Q: What is the target, and where does the antibody sit on it?

A: It is a DUF2171 domain-containing protein from Nitrososphaeria, possibly just one domain. The site spreads over strands and neighbouring loops and helices. All structures and outcomes here come from computer prediction, not from laboratory measurement.

Q: Here is the target: MYKDIDWNDVIKKEAKGNNESDLGEVQEVSNGIILTQRGIGNKEIFSLPQYKVENYDGKVLTFAVSEEEAINKFMKTFHAN

And the starting antibody Fv, numbered sequentially along each chain: VH: EVQLVESGGGLVQPGGSLRLSCAASGFTDDFNYTHWVRQAPGKGLEWVASIFISIGFISYADSVKGRFTISADTSKNTAYLQMNSLRAEDTAVYYCARQVFLISSSGITSLGMAYWGQGTLVTVSS VL: DIQMTQSPSSLSASVGDRVTITCRASQSISNNVAWYQQKPGKAPKLLIYSASSLASGVPSRFSGSRSGTDFTLTISSLQPEDFATYYCQQSFGPITFGQGTKVEIK

In silico complex, binder last:
Amino acid sequence: MYKDIDWNDVIKKEAKGNNESDLGEVQEVSNGIILTQRGIGNKEIFSLPQYKVENYDGKVLTFAVSEEEAINKFMKTFHAN
Amino acid sequence: EVQLVESGGGLVQPGGSLRLSCAASGFTDDFNYTHWVRQAPGKGLEWVASIFISIGFISYADSVKGRFTISADTSKNTAYLQMNSLRAEDTAVYYCARQVFLISSSGITSLGMAYWGQGTLVTVSS
Amino acid sequence: DIQMTQSPSSLSASVGDRVTITCRASQSISNNVAWYQQKPGKAPKLLIYSASSLASGVPSRFSGSRSGTDFTLTISSLQPEDFATYYCQQSFGPITFGQGTKVEIK
Repeated sequence: MYKDIDWNDVIKKEAKGNNESDLGEVQEVSNGIILTQRGIGNKEIFSLPQYKVENYDGKVLTFAVSEEEAINKFMKTFHAN
Repeated sequence: EVQLVESGGGLVQPGGSLRLSCAASGFTDDFNYTHWVRQAPGKGLEWVASIFISIGFISYADSVKGRFTISADTSKNTAYLQMNSLRAEDTAVYYCARQVFLISSSGITSLGMAYWGQGTLVTVSS
Repeated sequence: DIQMTQSPSSLSASVGDRVTITCRASQSISNNVAWYQQKPGKAPKLLIYSASSLASGVPSRFSGSRSGTDFTLTISSLQPEDFATYYCQQSFGPITFGQGTKVEIK
């Protein structure tokens, strides 16, 4: 599954869910949580459990998560200050 | 006036139970990654447990798995550590700490455990 | 798990000295390393995050750096208030702390 992944290498790589859904770019790996960010104006930040990772091919980190699940359970919108 | 205040420490016999609380106030961010860190007398810091409250993700140090349970009550802005089957080696000051994330145009960075409570002492002794 | 091996365990130095404390990670990790100062009877205080970034309100005499798996905290000119114990911490994997370095002022 996600064994043998070099977790140093995933920073700034693409994150995708099921069916090639776009979960943005990996920003941080912290104690079992992977933070990803998508969007230019209104930023959408996903807080994804590392155990949800299905695959990493050196360019794309793939999560076993539908886009709907990601938005509903793991996403917050970045608010402008 | 960001604050974390631990409570619930005390003296307990081996095999006993105790529940610690970490009351938070003054936080305005959407993320809440709360940690328990303990320090035995004269010893270093040891991570115990974490809860990422927005998604309910929980993790434990191997030394406490199956004995301790971390939880949170968001309506009270409070995290809890339920400690069961206590042993002498669990004697320590228990801190709660909050990890902060910086969100900027260049990305997201962890600032580490930026806020700490003052700690609560747990003594496990016959 | 990722171990952080901190050295030295203690040191004594004079006011004005340059002090260096090192943590070595047991495997390759990211810059997700923080440094804390702890005075007796007090909670730890964040000094450095992300290996080299200075936390808010921390004097500029403190700095952090990384070379491979070696992470370093430097105090460029030691002050009397820097008497404390210092800990490194990684949070790339399951959180671990170094064993601590006690800094005593001569």

What happens with heavy p.Asp30Trp + light p.Ile29His?

A: Heavy Asp30 rests against target Lys76, and light Ile29 grazes target Asn8. Predicted binding is essentially unchanged, so the start remains the working design. Trp30 finds no steady partner and His29 still only grazes Asn8, suggesting that neither original contact is decisive.

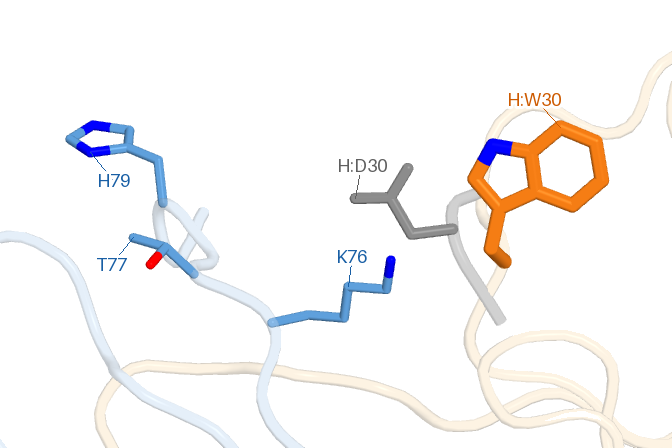
Heavy p.Asp30Trp near target Lys76, Thr77 and His79, with the old side chain gray, the new one orange and target residues blue. In every panel, a dashed line is a polar contact in that particular model; the text counts only contacts that most of the models share.

Q: And heavy p.Tyr33Thr + p.Ile108Gln?

A: Heavy Tyr33 hydrogen-bonds to target Asn31 and packs against it and Ile33, while heavy Ile108 lies on target Gln27, Leu35 and Ile45. The pair underperforms in silico and is dropped. Thr33 has no steady contact, and Gln108 merely brushes target Glu28. Threonine is probably too short, and glutamine too polar for that largely hydrophobic patch.

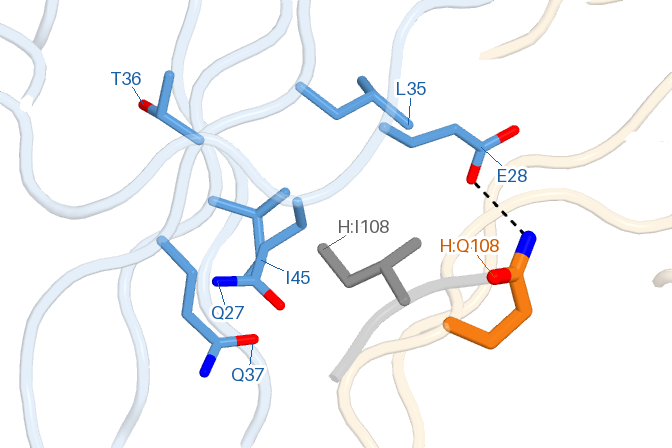
Heavy p.Ile108Gln beside target Gln27, Glu28, Leu35 and Ile45.

Q: What about heavy p.Ile103Lys + p.Gly107Ala?

A: Heavy Ile103 packs against target Ile45 and Phe78; heavy Gly107 skims target Gln27 and Gln37. Predicted binding is weaker, and neither is kept. Lys103 holds Phe78 but loses Ile45, while Ala107 skims the same glutamines. A charge may suit this greasy spot poorly, though the loop could also miss glycine's flexibility.

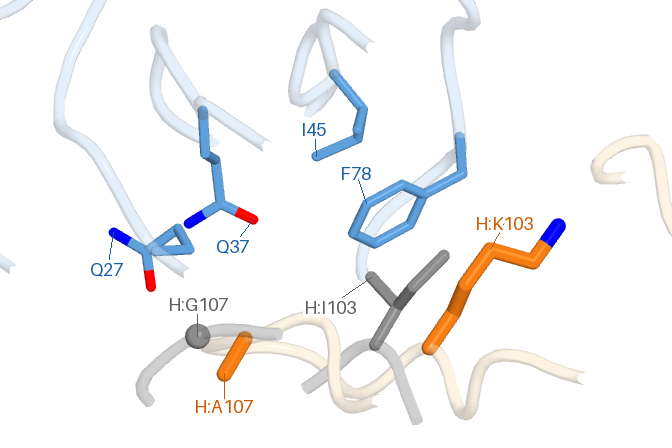
Heavy p.Ile103Lys + p.Gly107Ala with target Gln27, Gln37, Ile45 and Phe78.

Q: How does heavy p.Ser54Ala + p.Phe57Arg + p.Gly107Leu fare?

A: Heavy Phe57 covers target Gly32, Ile33, Pro49 and Tyr51. Heavy Ser54 grazes target Lys73 and Lys76, and Gly107 skims the glutamines. This step underperforms badly in silico and is discarded. Arg57 retains only Ile33, Ala54 and Leu107 make little contact, and hydrogen bonds to target Asn31 disappear. Losing a flat ring against proline and tyrosine is a plausible cause, but it isn't isolated.

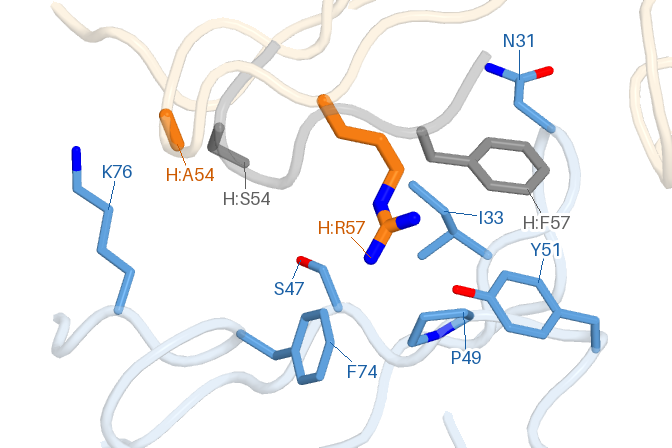
Heavy p.Phe57Arg + p.Ser54Ala near target Ile33, Pro49, Tyr51 and Lys76.

Q: What comes of heavy p.Ser50Asn + p.Phe57His + p.Phe101Gln?

A: Heavy Ser50 hydrogen-bonds to target Asn31, Phe57 covers the patch just described, and heavy Phe101 leans on target Leu35. With weaker predicted binding, the set is rejected. Asn50 preserves the bond, but His57 loses Pro49 and Tyr51, Gln101 hardly reaches Leu35, and heavy Tyr33 loses its bonds to Asn31. Polar side chains seem poor substitutes for these phenylalanines.

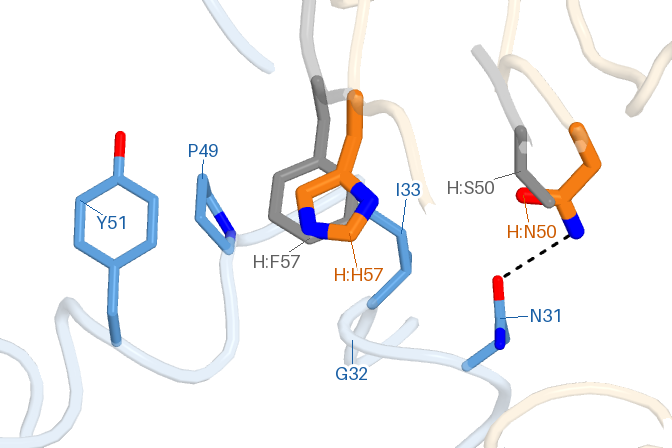
Heavy p.Phe57His + p.Ser50Asn with target Asn31, Gly32, Ile33, Pro49 and Tyr51.

Q: And heavy p.Ile103Val + light p.Ile29Val?

A: Heavy Ile103 sits on target Ile45 and Phe78, and light Ile29 is just within reach of target Asn8. The pair outperforms the start in silico and becomes the working design. Both valines keep those contacts, and light Asn32 gains a hydrogen bond to target Glu28. Smaller hydrophobic residues may let the loops settle better, though either replacement could be responsible.

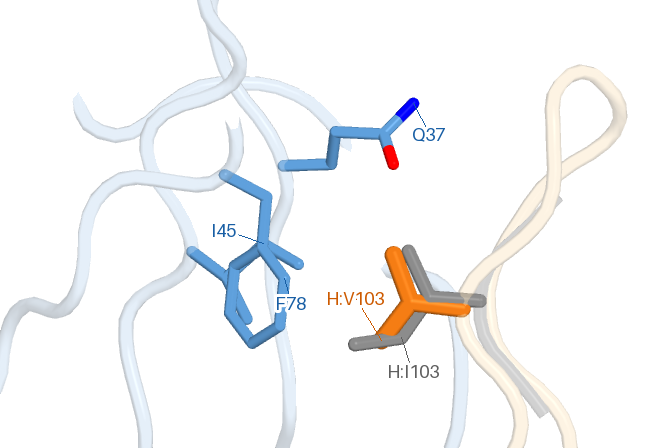
Heavy p.Ile103Val beside target Gln37, Ile45 and Phe78.

Q: What does heavy p.Tyr33Phe + p.Ile108Val do?

A: Heavy Tyr33 bonds to target Asn31 and packs there and on Ile33; heavy Ile108 contacts target Gln27, Leu35 and Ile45. Predicted binding is stronger, so both join the working design. Phe33 gives up the hydrogen bonds but packs on target Ser30, Asn31 and Ile33. Val108 releases Leu35, which heavy Phe31 picks up. Heavy Asp30 forms a salt bridge with target Lys76, and the light Ser91 backbone bonds to target Ser30. Trimming may allow a closer overall fit.

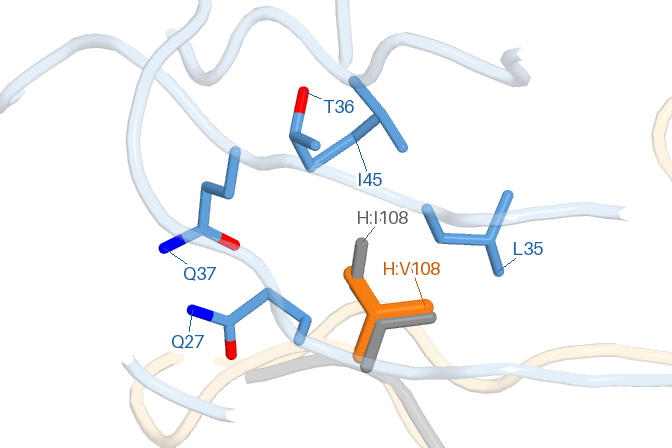
Heavy p.Ile108Val near target Gln27, Leu35, Gln37 and Ile45.

Q: How about heavy p.Gly56Asp + p.Ser105Gly?

A: Heavy Gly56 has no steady partner, and heavy Ser105 brushes target Lys43. Predicted binding stays level, and the working design stands. The new residues are equally peripheral. The salt bridge to Lys76 and heavy Phe52's contact with target Ile33 vanish, apparently at little cost.

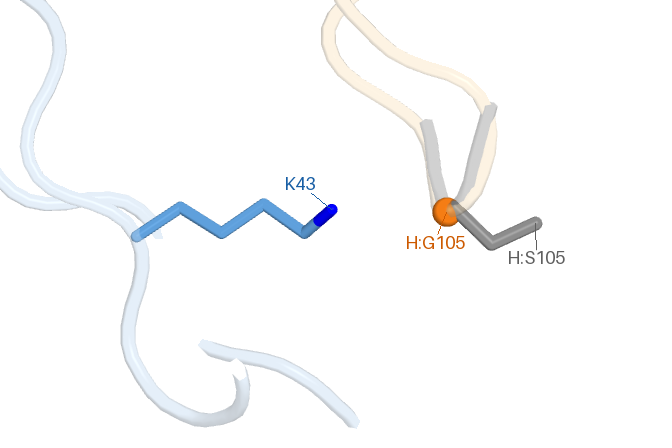
Heavy p.Ser105Gly next to target Lys43.

Q: And heavy p.Phe33Tyr + p.Ile58Thr + p.Ser104Thr?

A: Heavy Phe33 packs on target Ser30, Asn31 and Ile33. Heavy Ile58 makes no lasting contact, and heavy Ser104 grazes target Gln37 and Lys43. The variant matches the working design in silico and isn't adopted. Tyr33 keeps the packing and bonds to the Ser30 and Asn31 backbone, while the threonines add no contacts. The ring seems to matter more than its hydroxyl.

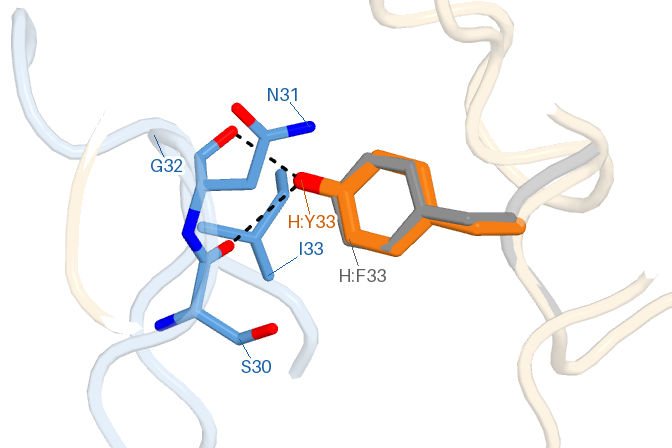
Heavy p.Phe33Tyr with target Ser30, Asn31, Gly32 and Ile33.

Q: What happens with light p.Ser91Ile + p.Gly93Leu?

A: Light Ser91 bonds through its backbone to target Ser30 and Asn31, and light Gly93 lies at the edge of Asn31. Predicted binding is much weaker, and the pair is dropped. The complex can't be modelled reliably, so its contacts are unknown. Branching at 91 or the loss of glycine might distort the loop.

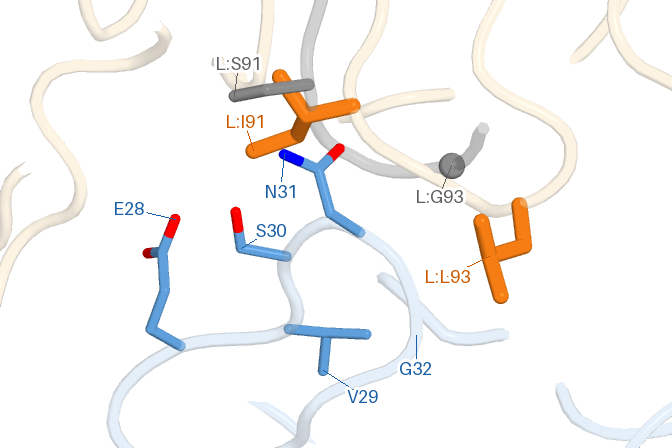
Light p.Ser91Ile + p.Gly93Leu near target Glu28 through Gly32.

Q: And light p.Ser91Met + p.Pro94His?

A: Light Ser91 makes those backbone bonds, and light Pro94 grazes target Asn31. Predicted binding hardly moves, so neither is carried forward. Met91 keeps the bonds, and His94 stays marginal. Size alone at 91 therefore seems not to explain the previous step.

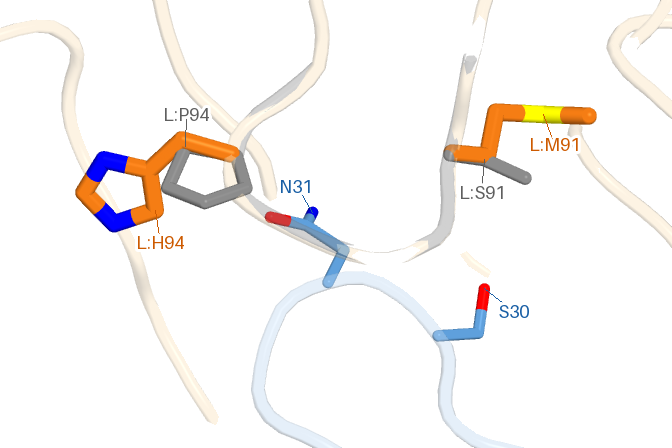
Light p.Ser91Met + p.Pro94His beside target Ser30 and Asn31.

Q: What about heavy p.Phe33Tyr + p.Val103Ile + p.Val108Ile?

A: Heavy Phe33 lies on target Ser30, Asn31 and Ile33, Val103 on Ile45 and Phe78, and Val108 on Gln27 and Ile45. Restoring the starting heavy chain underperforms in silico, so the working design stays. Tyr33 bonds to Asn31 again, Ile103 keeps the same partners, and Ile108 reclaims Leu35 from heavy Phe31. The salt bridge and light Ser91's bond to Ser30 go. Since tyrosine was tolerated earlier, one or both isoleucines are the likelier cause.

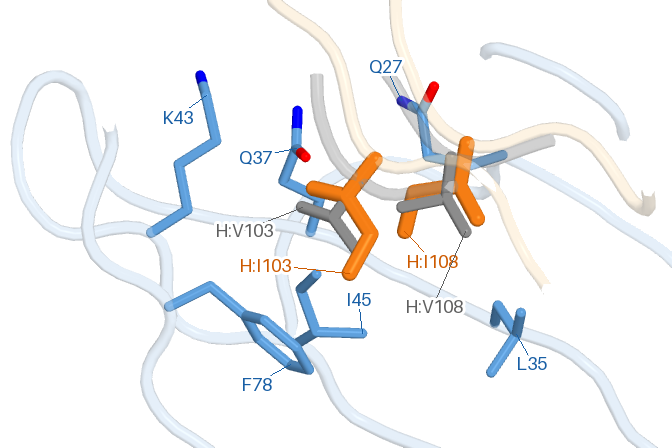
Heavy p.Val108Ile + p.Val103Ile with target Gln27, Leu35, Ile45 and Phe78.

Q: How does heavy p.Phe52Glu + light p.Pro94Leu fare?

A: Heavy Phe52 packs on target Ile33 and Ser47, while light Pro94 skims target Asn31. Far weaker predicted binding rules the pair out. Glu52 has no steady contact, heavy Phe57 slips off target Pro49, and the salt bridge is lost. Leu94 remains marginal, and histidine was tolerated there, so suspicion falls on swapping a ring for a charge beside hydrophobic Ile33.

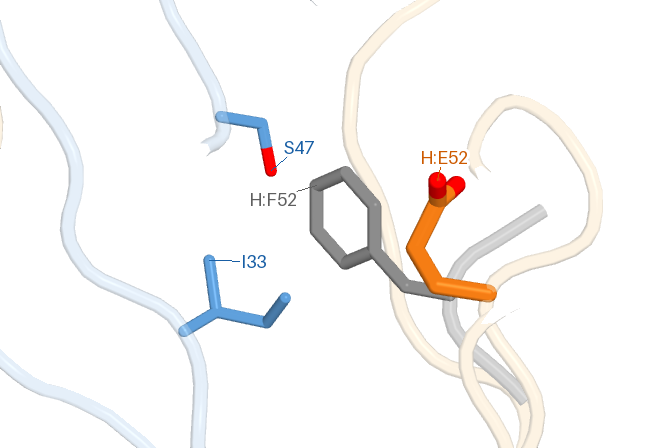
Heavy p.Phe52Glu near target Ile33 and Ser47.

Q: And heavy p.Ser54Val + heavy p.Val108Ile + light p.Ser30Thr?

A: Heavy Ser54 grazes target Ser47 and Lys76, heavy Val108 packs on target Gln27 and Ile45, and light Ser30 has a backbone bond to target Asn8. The combination underperforms in silico and is set aside. Val54, Ile108 and Thr30 gain packing on target Lys76, Leu35 and Trp7 respectively, but light Thr30, Ser28 and Phe92 lose contacts with Asn8. That loosened grip, or the bulkier Ile108, may outweigh the gains.

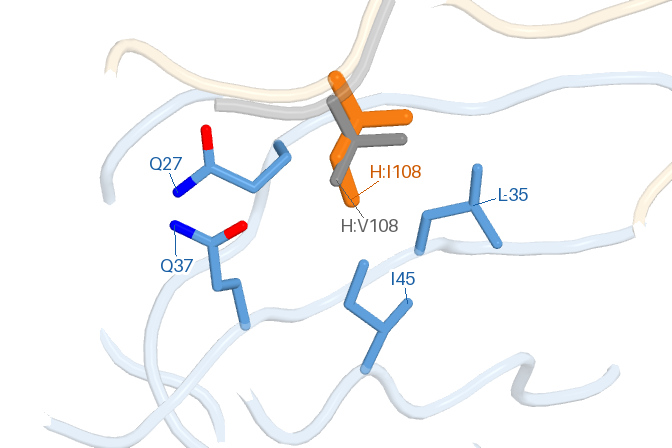
Heavy p.Val108Ile beside target Gln27, Leu35, Gln37 and Ile45.

Q: What does heavy p.Asn32Gly + p.Thr34Met + p.Met113Phe do?

A: None of these heavy residues steadily touches the target. The trio outperforms the working design in silico and is kept. The new residues make no steady contact either, although heavy Phe101 now packs on target Glu28. The contacts don't really explain the gain; better support for the loops is one possibility.

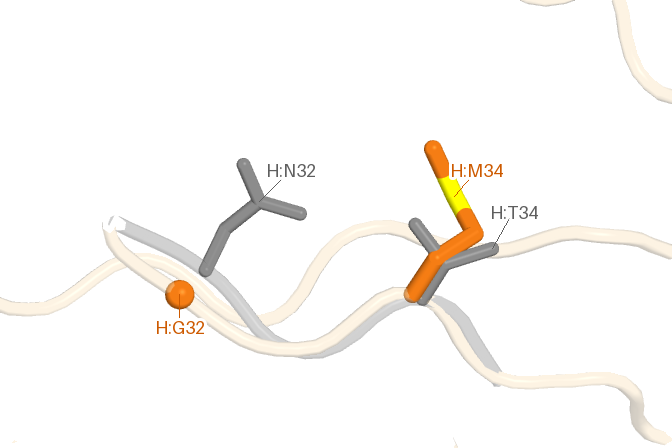
Heavy p.Asn32Gly + p.Thr34Met, with no target residue close enough to be drawn.

Q: Which design is best overall?

A: That last one, with a confidently modelled interface and far stronger predicted binding than the start. It carries heavy p.Asn32Gly + p.Tyr33Phe + p.Thr34Met + p.Ile103Val + p.Ile108Val + p.Met113Phe and light p.Ile29Val.

Its sequence is: VH: EVQLVESGGGLVQPGGSLRLSCAASGFTDDFGFMHWVRQAPGKGLEWVASIFISIGFISYADSVKGRFTISADTSKNTAYLQMNSLRAEDTAVYYCARQVFLVSSSGVTSLGFAYWGQGTLVTVSS VL: DIQMTQSPSSLSASVGDRVTITCRASQSVSNNVAWYQQKPGKAPKLLIYSASSLASGVPSRFSGSRSGTDFTLTISSLQPEDFATYYCQQSFGPITFGQGTKVEIK

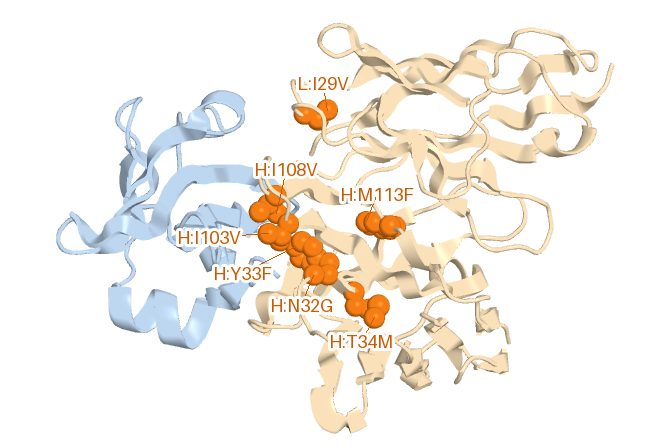
The whole final complex, with the target pale blue, the binder pale orange and side chains that differ from the start as orange spheres.

Q: So what does this target want from a binder?

A: The predictions favor hydrophobic cover on its strands, with hydrogen bonds alongside. Aromatic rings at heavy 33, 52 and 57 surround target Ile33, with 57 reaching Pro49 and Tyr51. Heavy Phe31 and Phe101 cover target Leu35, and compact valines at heavy 103 and 108 meet target Ile45. Target Ser30 and Asn31 take bonds from heavy Gln99 and Ser50 respectively, and from the light 91 backbone, while light Ser28 and Ser30 hold target Asn8.

The predictions argue against charged or small polar residues in those hydrophobic positions, and against combining isoleucine at light 91 with leucine at 93. Because the replacements came in groups, these single-position preferences remain inferences.